The target is the ribosomal-protein-alanine N-acetyltransferase of Pseudomonas.

Target sequence: MSLSVPLQHPPRFAVNEAVELIDLTLADPAAVADYYRRNRQHLALSMPRRSDAFFTLAQWQGQAAAYRAGGPGLTELRLILKAGPLVIGTVNFSQIVRGGFQACYLGYGLDETWQGLGLMRSAVRLGRDFVIEELGLNRIMANHLPENARSAHLLDSLGFEREGLARRYLQIDGVWRDHVLTSYVRPSPEEP

Starting minibinder: MPMSVEEGKRLLRMMEKIIEKGKASLADMEAVIEEMEKIDTKDPELLEMYKKFKKAYEEKKKK

A model of the two together, with the target as the first chain:
């Protein structure tokens, strides 16, 4: 069923016995800010530059409030990966556009310490399935730096296929960087 | 809100795997300690797991 209204219930998924993926409306803004502070240097390698204000509690209180007011699931779905009270990552579906487009963009990040445990693959799979099945979208676009082998492997393992190369796609740490363009398309009933 | 005893055990098991791989940062370990200290319990297994975790933190901190 395709949704054109805010979600009635914030999504929450068990990734494993210790790790959950939850809607930003359910997350502690202080824990989200702490995640970004702990991972500032790590994430800067693959994310656009952020001001110091981005890493504050006030920023994340504001981000959560704006997200809630904007209607989770309408133009974006922002998911938080957490191990107990500790935020360790994000899975964000952005620029949701309906009508003849029925698509969005996927971005994600994982705490450097928590790499190599299959957590982000599981989290992205859960979010992907929710967006396709519950929100009714047809396609998800995910772009990565050409040298980012971890993302290339993760996306490929989840059925994302390369569609091209975007030259100077994002400015990261002051440098315009090319990105590989990939997408996941809703499986046809005749072609699973 | 404090974790339950069982949630604490699950978190510490995950942290043990990370420590065994040599990947745990001091910042992440400190965040875990802060949350574990909020659990008020007499559970002997959790207390022993936590004692072991704190020892690993102190050893890493000395480097």
């Amino acid at each position: 069923m395709s949704l054109s209204v805010p979600l009635q219930h914030p999504p929450r998924f068990a990734v494993n016995e210790a790790v959950e993926l939850i809607d930003l409306t359910l997350a502690d803004p202080a824990a989200v800010a702490d995640y970004y502070r702990r991972n500032r240097q790590h994430l800067a390698l693959s994310m656009p530059r952020r001001s110091d204000a981005f890493f504050t509690l006030a920023q994340w209180q504001g981000q959560a409030a704006a997200y809630r007011a904007g209607g989770p699931g309408l133009t974006e779905l922002r998911l938080i990966l957490k191990a107990g009270p500790l935020v360790i990552g994000t899975v964000n579906f952005s620029q949701i556009v309906r009508g003849g487009f029925q698509a969005c963009y996927l971005g994600y990040g994982l705490d450097e310490t928590w790499q190599g445990l299959g957590l982000m693959r599981s989290a992205v799979r859960l979010g992907r399935d929710f967006v396709i099945e519950e929100l009714g979208l047809n396609r998800i676009m995910a772009n990565h730096l050409p040298e980012n082998a971890r993302s290339a492997h993760l996306l490929d393992s989840l059925g994302f296929e390369r569609e091209g190369l975007a030259r100077r796609y994002l400015q990261i740490d002051g440098v315009w960087r090319d990105h590989v363009l990939t997408s996941y398309v809703r499986p046809s009933p005749e072609e699973p | 809100m404090p974790m339950s005893v069982e949630e604490g055990k699950r978190l510490l098991r995950m942290m043990e795997k990370i420590i065994e791989k040599g990947k745990a940062s001091l910042a992440d370990m400190e965040a875990v300690i802060e949350e574990m200290e909020k659990i008020d319990t007499k559970d002997p297994e959790l207390l022993e797991m936590y004692k072991k975790f704190k020892k690993a933190y102190e050893e890493k901190k000395k480097k």

All structures and binding outcomes described here are computed predictions, and none has been measured.

The first variant, R10Y, is predicted to weaken binding. In the first helix of the binder, R10 lies against target E17 and A18 and hydrogen-bonds to the E17 backbone. With tyrosine there, the binder cannot be placed reliably, so there are no new contacts to interpret. The starting design remains the template, meaning the best design so far, from which each variant is made and against which it is judged.

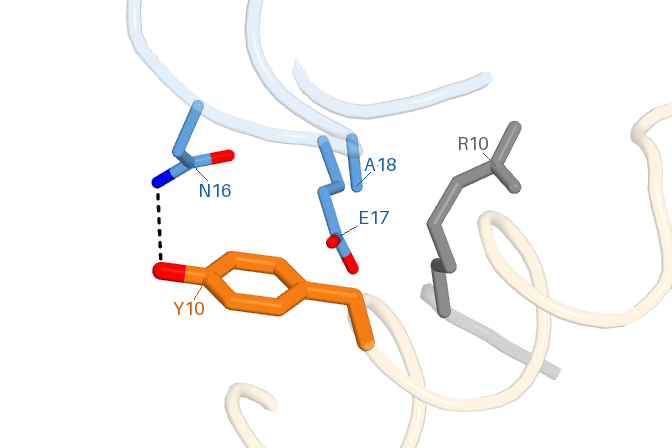
R10Y beside target N16, E17 and A18, with the old side chain in gray, the new one in orange and target residues in blue. Only one of the repeated predictions is pictured each time, with dashes for its possible hydrogen bonds; the discussion ignores those that don't recur across predictions.

D28S scores far above the template. The aspartate, in the binder's second helix, forms a salt bridge with target R38 but also sits near the negative charge of target D111. Serine gives up the salt bridge and keeps the hydrogen bond and packing with target T113. Elsewhere, binder M14 reaches target L119, and binder A31 and E35 meet target L86. A small, neutral side chain probably relieves repulsion from D111 while still satisfying T113. D28S is carried forward.

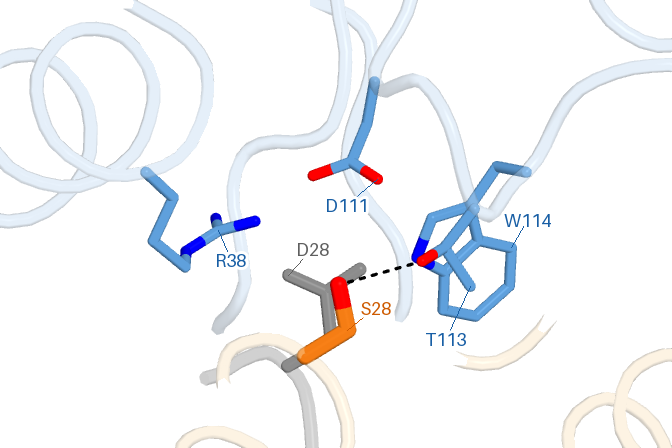
D28S with target R38, D111, T113 and W114.

With R10Q, predicted affinity is lower. Glutamine still touches target E17, but it loses the backbone hydrogen bond and the contact with target A18. Binder R13 also loses its salt bridge to E17. New contacts from binder M14 to target A18 and V19 apparently do not make up for the looser fit at position 10.

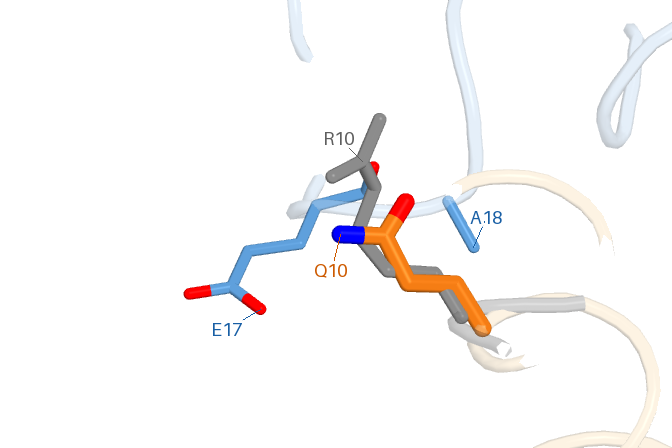
R10Q beside target E17 and A18.

The replacement A31D, in the second helix, is predicted to be harmful. Alanine rests against target R38 and L86. Aspartate keeps the L86 contact and adds a hydrogen bond to target W114, but brings a negative charge close to target D111. The binder shifts, and its packing is rearranged: among other changes, its L11 leaves target W114 and its I18 leaves target T113. Both the added bulk and the repulsion may contribute.

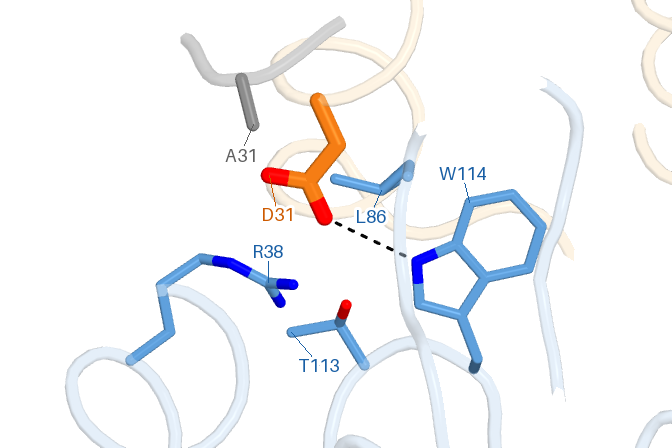
A31D among target R38, L86, T113 and W114.

S28V scores below the template. Valine touches target T113 and W114, but has no hydroxyl to continue serine's hydrogen bond to T113. The backbone of binder S25 loses its bond to T113 as well, although binder K23 gains one to the backbone of target Q115. A branched, nonpolar side chain seems a poor match for this partly polar spot.

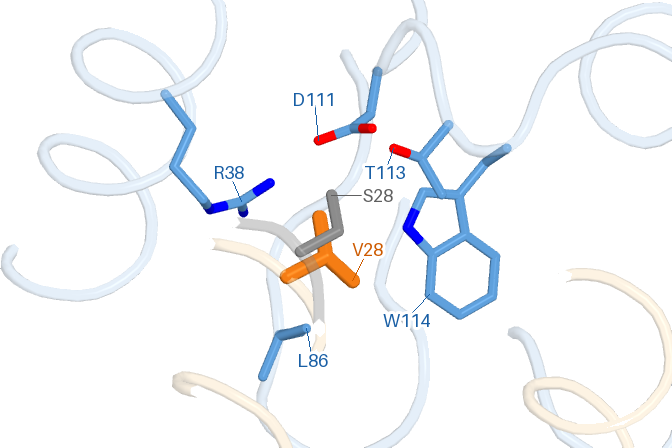
S28V with target R38, L86, D111, T113 and W114.

In the loop between the binder's helices, K23L is predicted to weaken binding. Lysine only grazes target T113, and leucine makes similarly faint contact with target T113 and Q115. These contacts do not explain the drop.

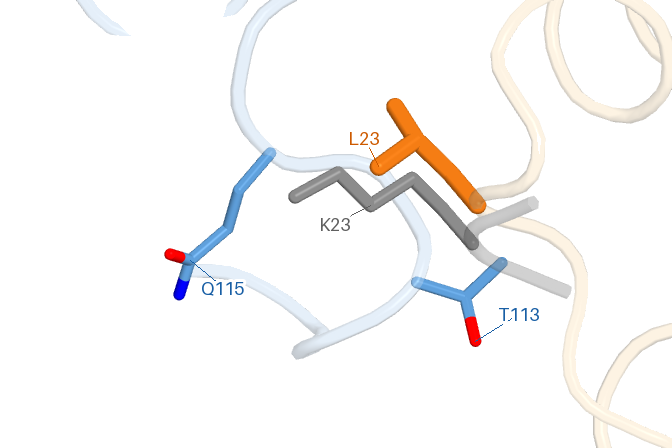
K23L near target T113 and Q115.

S25K, in the same loop, is predicted to strengthen binding. Serine hydrogen-bonds to target T113 through both backbone and side chain. Lysine retains the backbone bond and extends to target E112, lying against it and forming a salt bridge. Binder M14 gains contact with target V19 and binder S28 with target W114, while binder L11 parts from W114. The new charge pair is the likeliest source of the gain, and S25K joins D28S in the template.

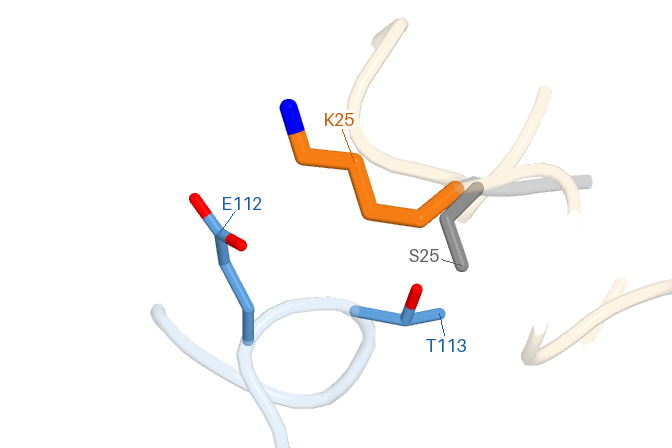
S25K beside target E112 and T113.

Predicted affinity is much lower with I18L. In the first helix, isoleucine nestles against target T113, W114 and L117, and leucine touches the same residues, so the partners alone do not explain so large a loss. Elsewhere, binder S28 loses contact with W114 as binder L11 regains it, and binder K23 gains a backbone hydrogen bond to T113 but approaches the like charge of target R150. One inference is that this largely hydrophobic patch is sensitive to side-chain shape.

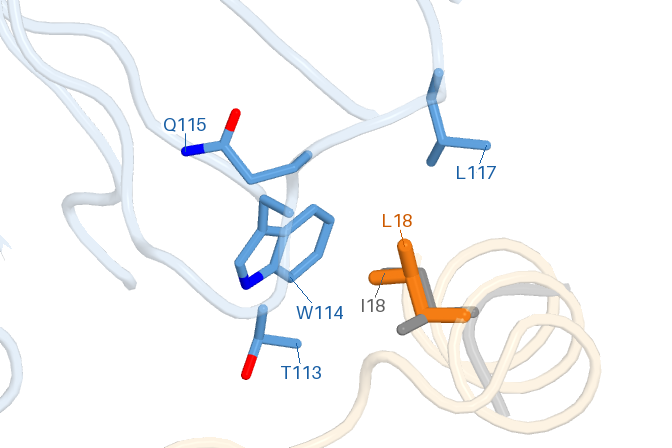
I18L among target T113, W114, Q115 and L117.

A31H is predicted to be harmful. In the current template, alanine touches only target L86, whereas histidine also reaches target R38. Binder V32 gains contact with target W114, but binder I18 loses target T113 and W114, and binder K21 loses target L117. As with aspartate, a larger residue at position 31 appears to disturb the packing of the first helix.

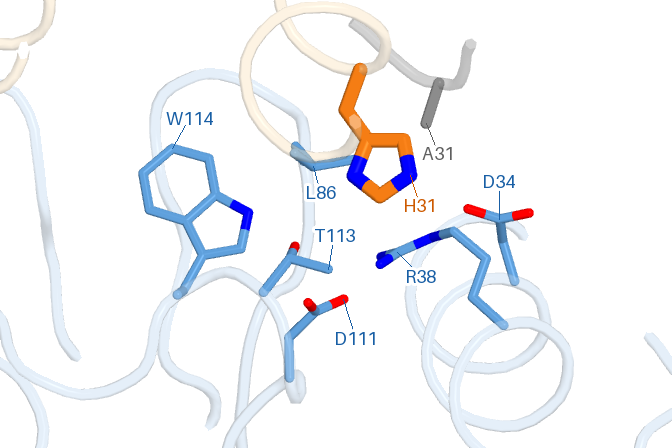
A31H with target D34, R38, L86, D111, T113 and W114.

Further along the second helix, E35Q is predicted to be harmless, with no clear gain. Glutamate and glutamine both lie against target P85 and L86, which suggests that this contact does not depend on the charge. The template keeps E35.

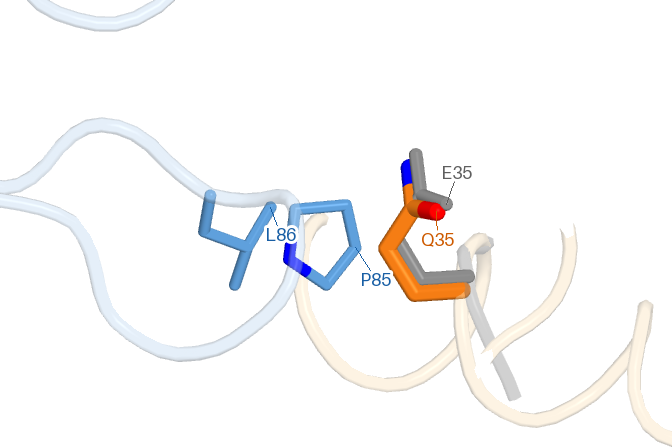
E35Q beside target P85 and L86.

The variant M3F, in the binder's N-terminal loop, scores below the template. Both side chains rest on target P85, and no other contact changes. The rigid ring may fit less well than flexible methionine, but the contacts leave the cause open.

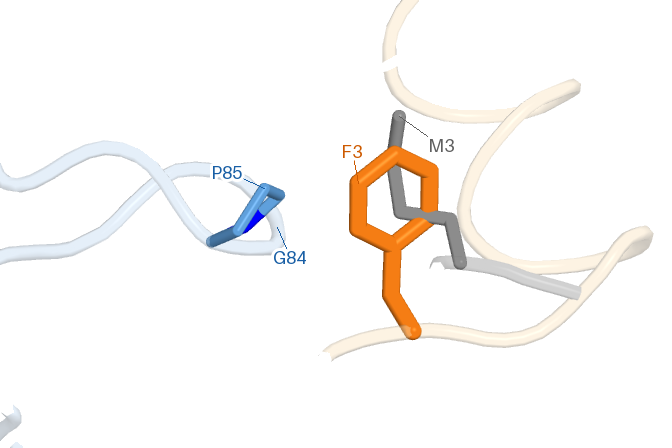
M3F near target G84 and P85.

With K23N, predicted affinity is higher. The loop lysine merely brushes target T113, Q115 and G116, whereas asparagine makes a hydrogen bond to the Q115 backbone. Its short amide side chain plausibly holds this bond more steadily than a long, mobile lysine, and the leucine tried earlier has no side-chain donor at all. K23N enters the template alongside D28S and S25K.

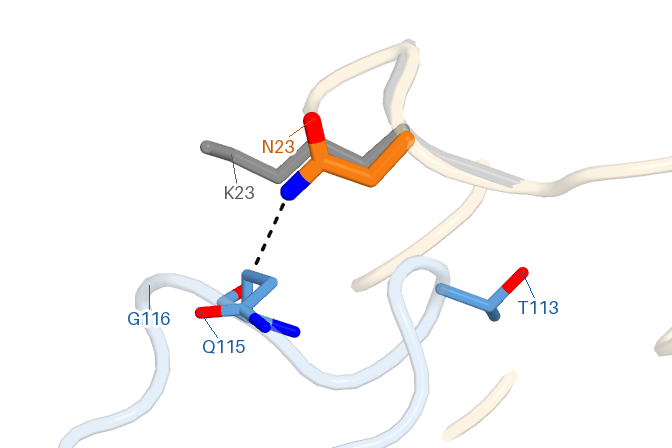
K23N with target T113, Q115 and G116.

E35H leaves predicted affinity about unchanged. Histidine takes over glutamate's packing against target P85 and L86, while binder M14 gains target L119 and binder V32 loses L86. Position 35 again seems tolerant of a side chain that covers the same surface. The replacement is not kept.

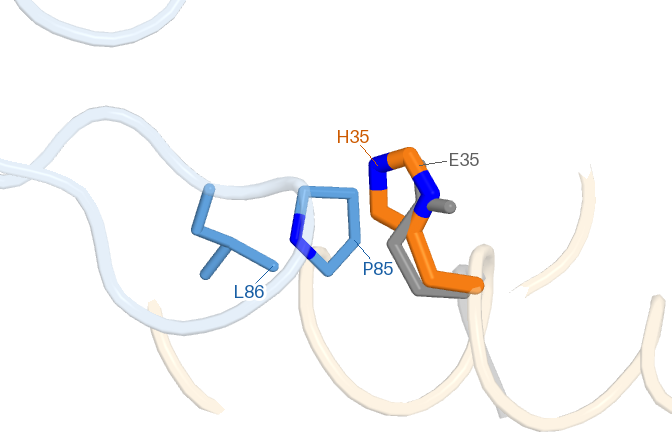
E35H beside target P85 and L86.

S28T is predicted to weaken binding. In this template, serine hydrogen-bonds to target D111 and T113 and sits against T113 and target W114. Threonine preserves all of this except the bond to D111. Binder M14 also loses W114, and binder V32 loses target L86. Together with the valine result, this suggests that a branch close to the backbone fits poorly here, even when a hydroxyl is present.

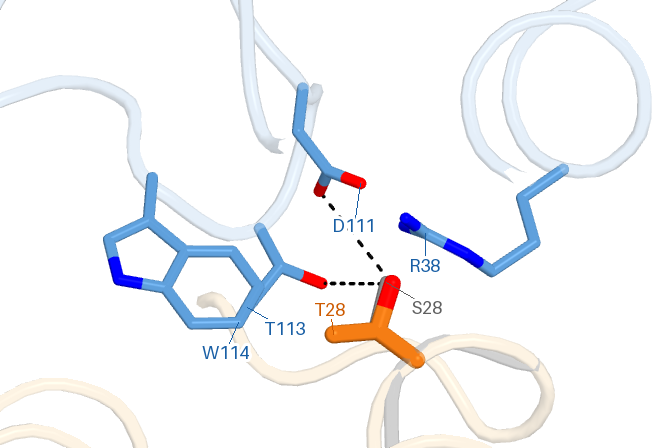
S28T among target R38, D111, T113 and W114.

I18V scores below the template. Valine, a carbon shorter than isoleucine, still touches target T113 but no longer reaches target W114 or L117. Lost hydrophobic contact is the probable cause. Read with the leucine result, it implies that the site favors both the length and the branching pattern of isoleucine.

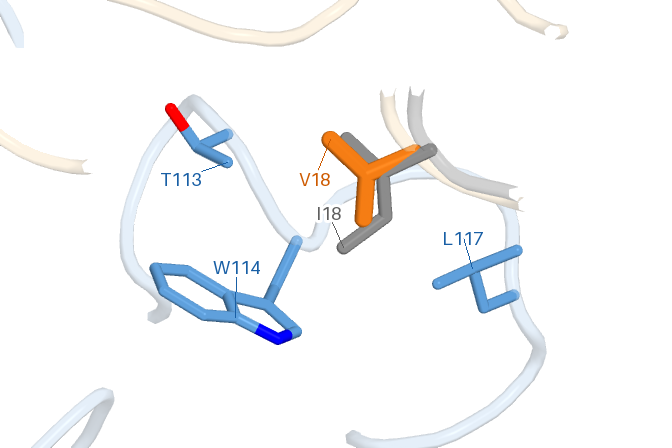
I18V with target T113, W114 and L117.

R10D scores about level with the template and is not carried forward. Aspartate keeps the contact with target A18 but gives up arginine's packing and backbone hydrogen bond with target E17, and binder R13 loses its salt bridge to E17. The contacts do not readily explain why a charge reversal is tolerated when glutamine is not. Contact with A18, which arginine and aspartate share and glutamine lacks, may play a part.

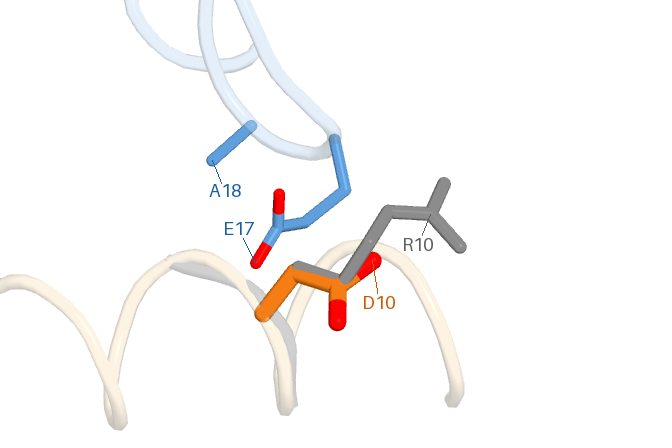
R10D beside target E17 and A18.

The best design overall is K23N+S25K+D28S, whose predicted affinity is far higher than that of the starting design.

Final sequence: MPMSVEEGKRLLRMMEKIIEKGNAKLASMEAVIEEMEKIDTKDPELLEMYKKFKKAYEEKKKK

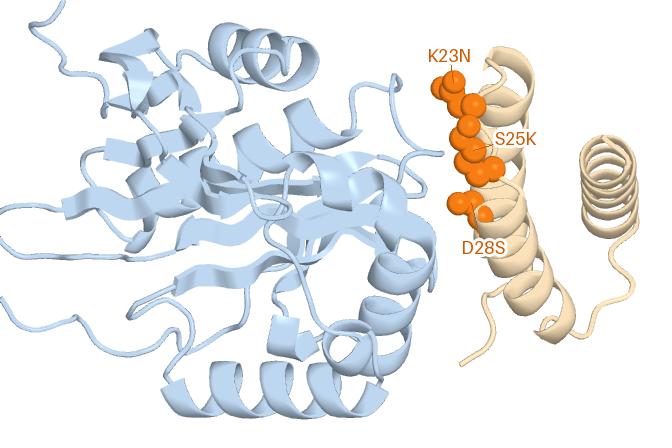
The final complex, with the target in pale blue, the binder in pale orange and the side chains changed by K23N+S25K+D28S as orange spheres.

The predictions favor a binder that combines hydrophobic packing with well-placed polar groups along the target loop from D111 to L117. Binder M14, M15 and I18 gather around target W114, and position 18 does best as isoleucine, with valine worse and leucine much worse. On the polar side, the preferred binder residues are serine at 28 for hydrogen bonds to target D111 and T113, lysine at 25 for a salt bridge to target E112, and asparagine at 23 for the backbone of target Q115.

Around target P85 and L86, the predictions favor methionine over phenylalanine at binder position 3 and a small alanine at 31, while 35 accepts glutamate, glutamine or histidine. Facing target E17 and A18, position 10 fares about equally with arginine or aspartate, and worse with glutamine or tyrosine. The other things to avoid are negative charge near target D111, branched side chains at binder position 28, added bulk at 31 and leucine at 23.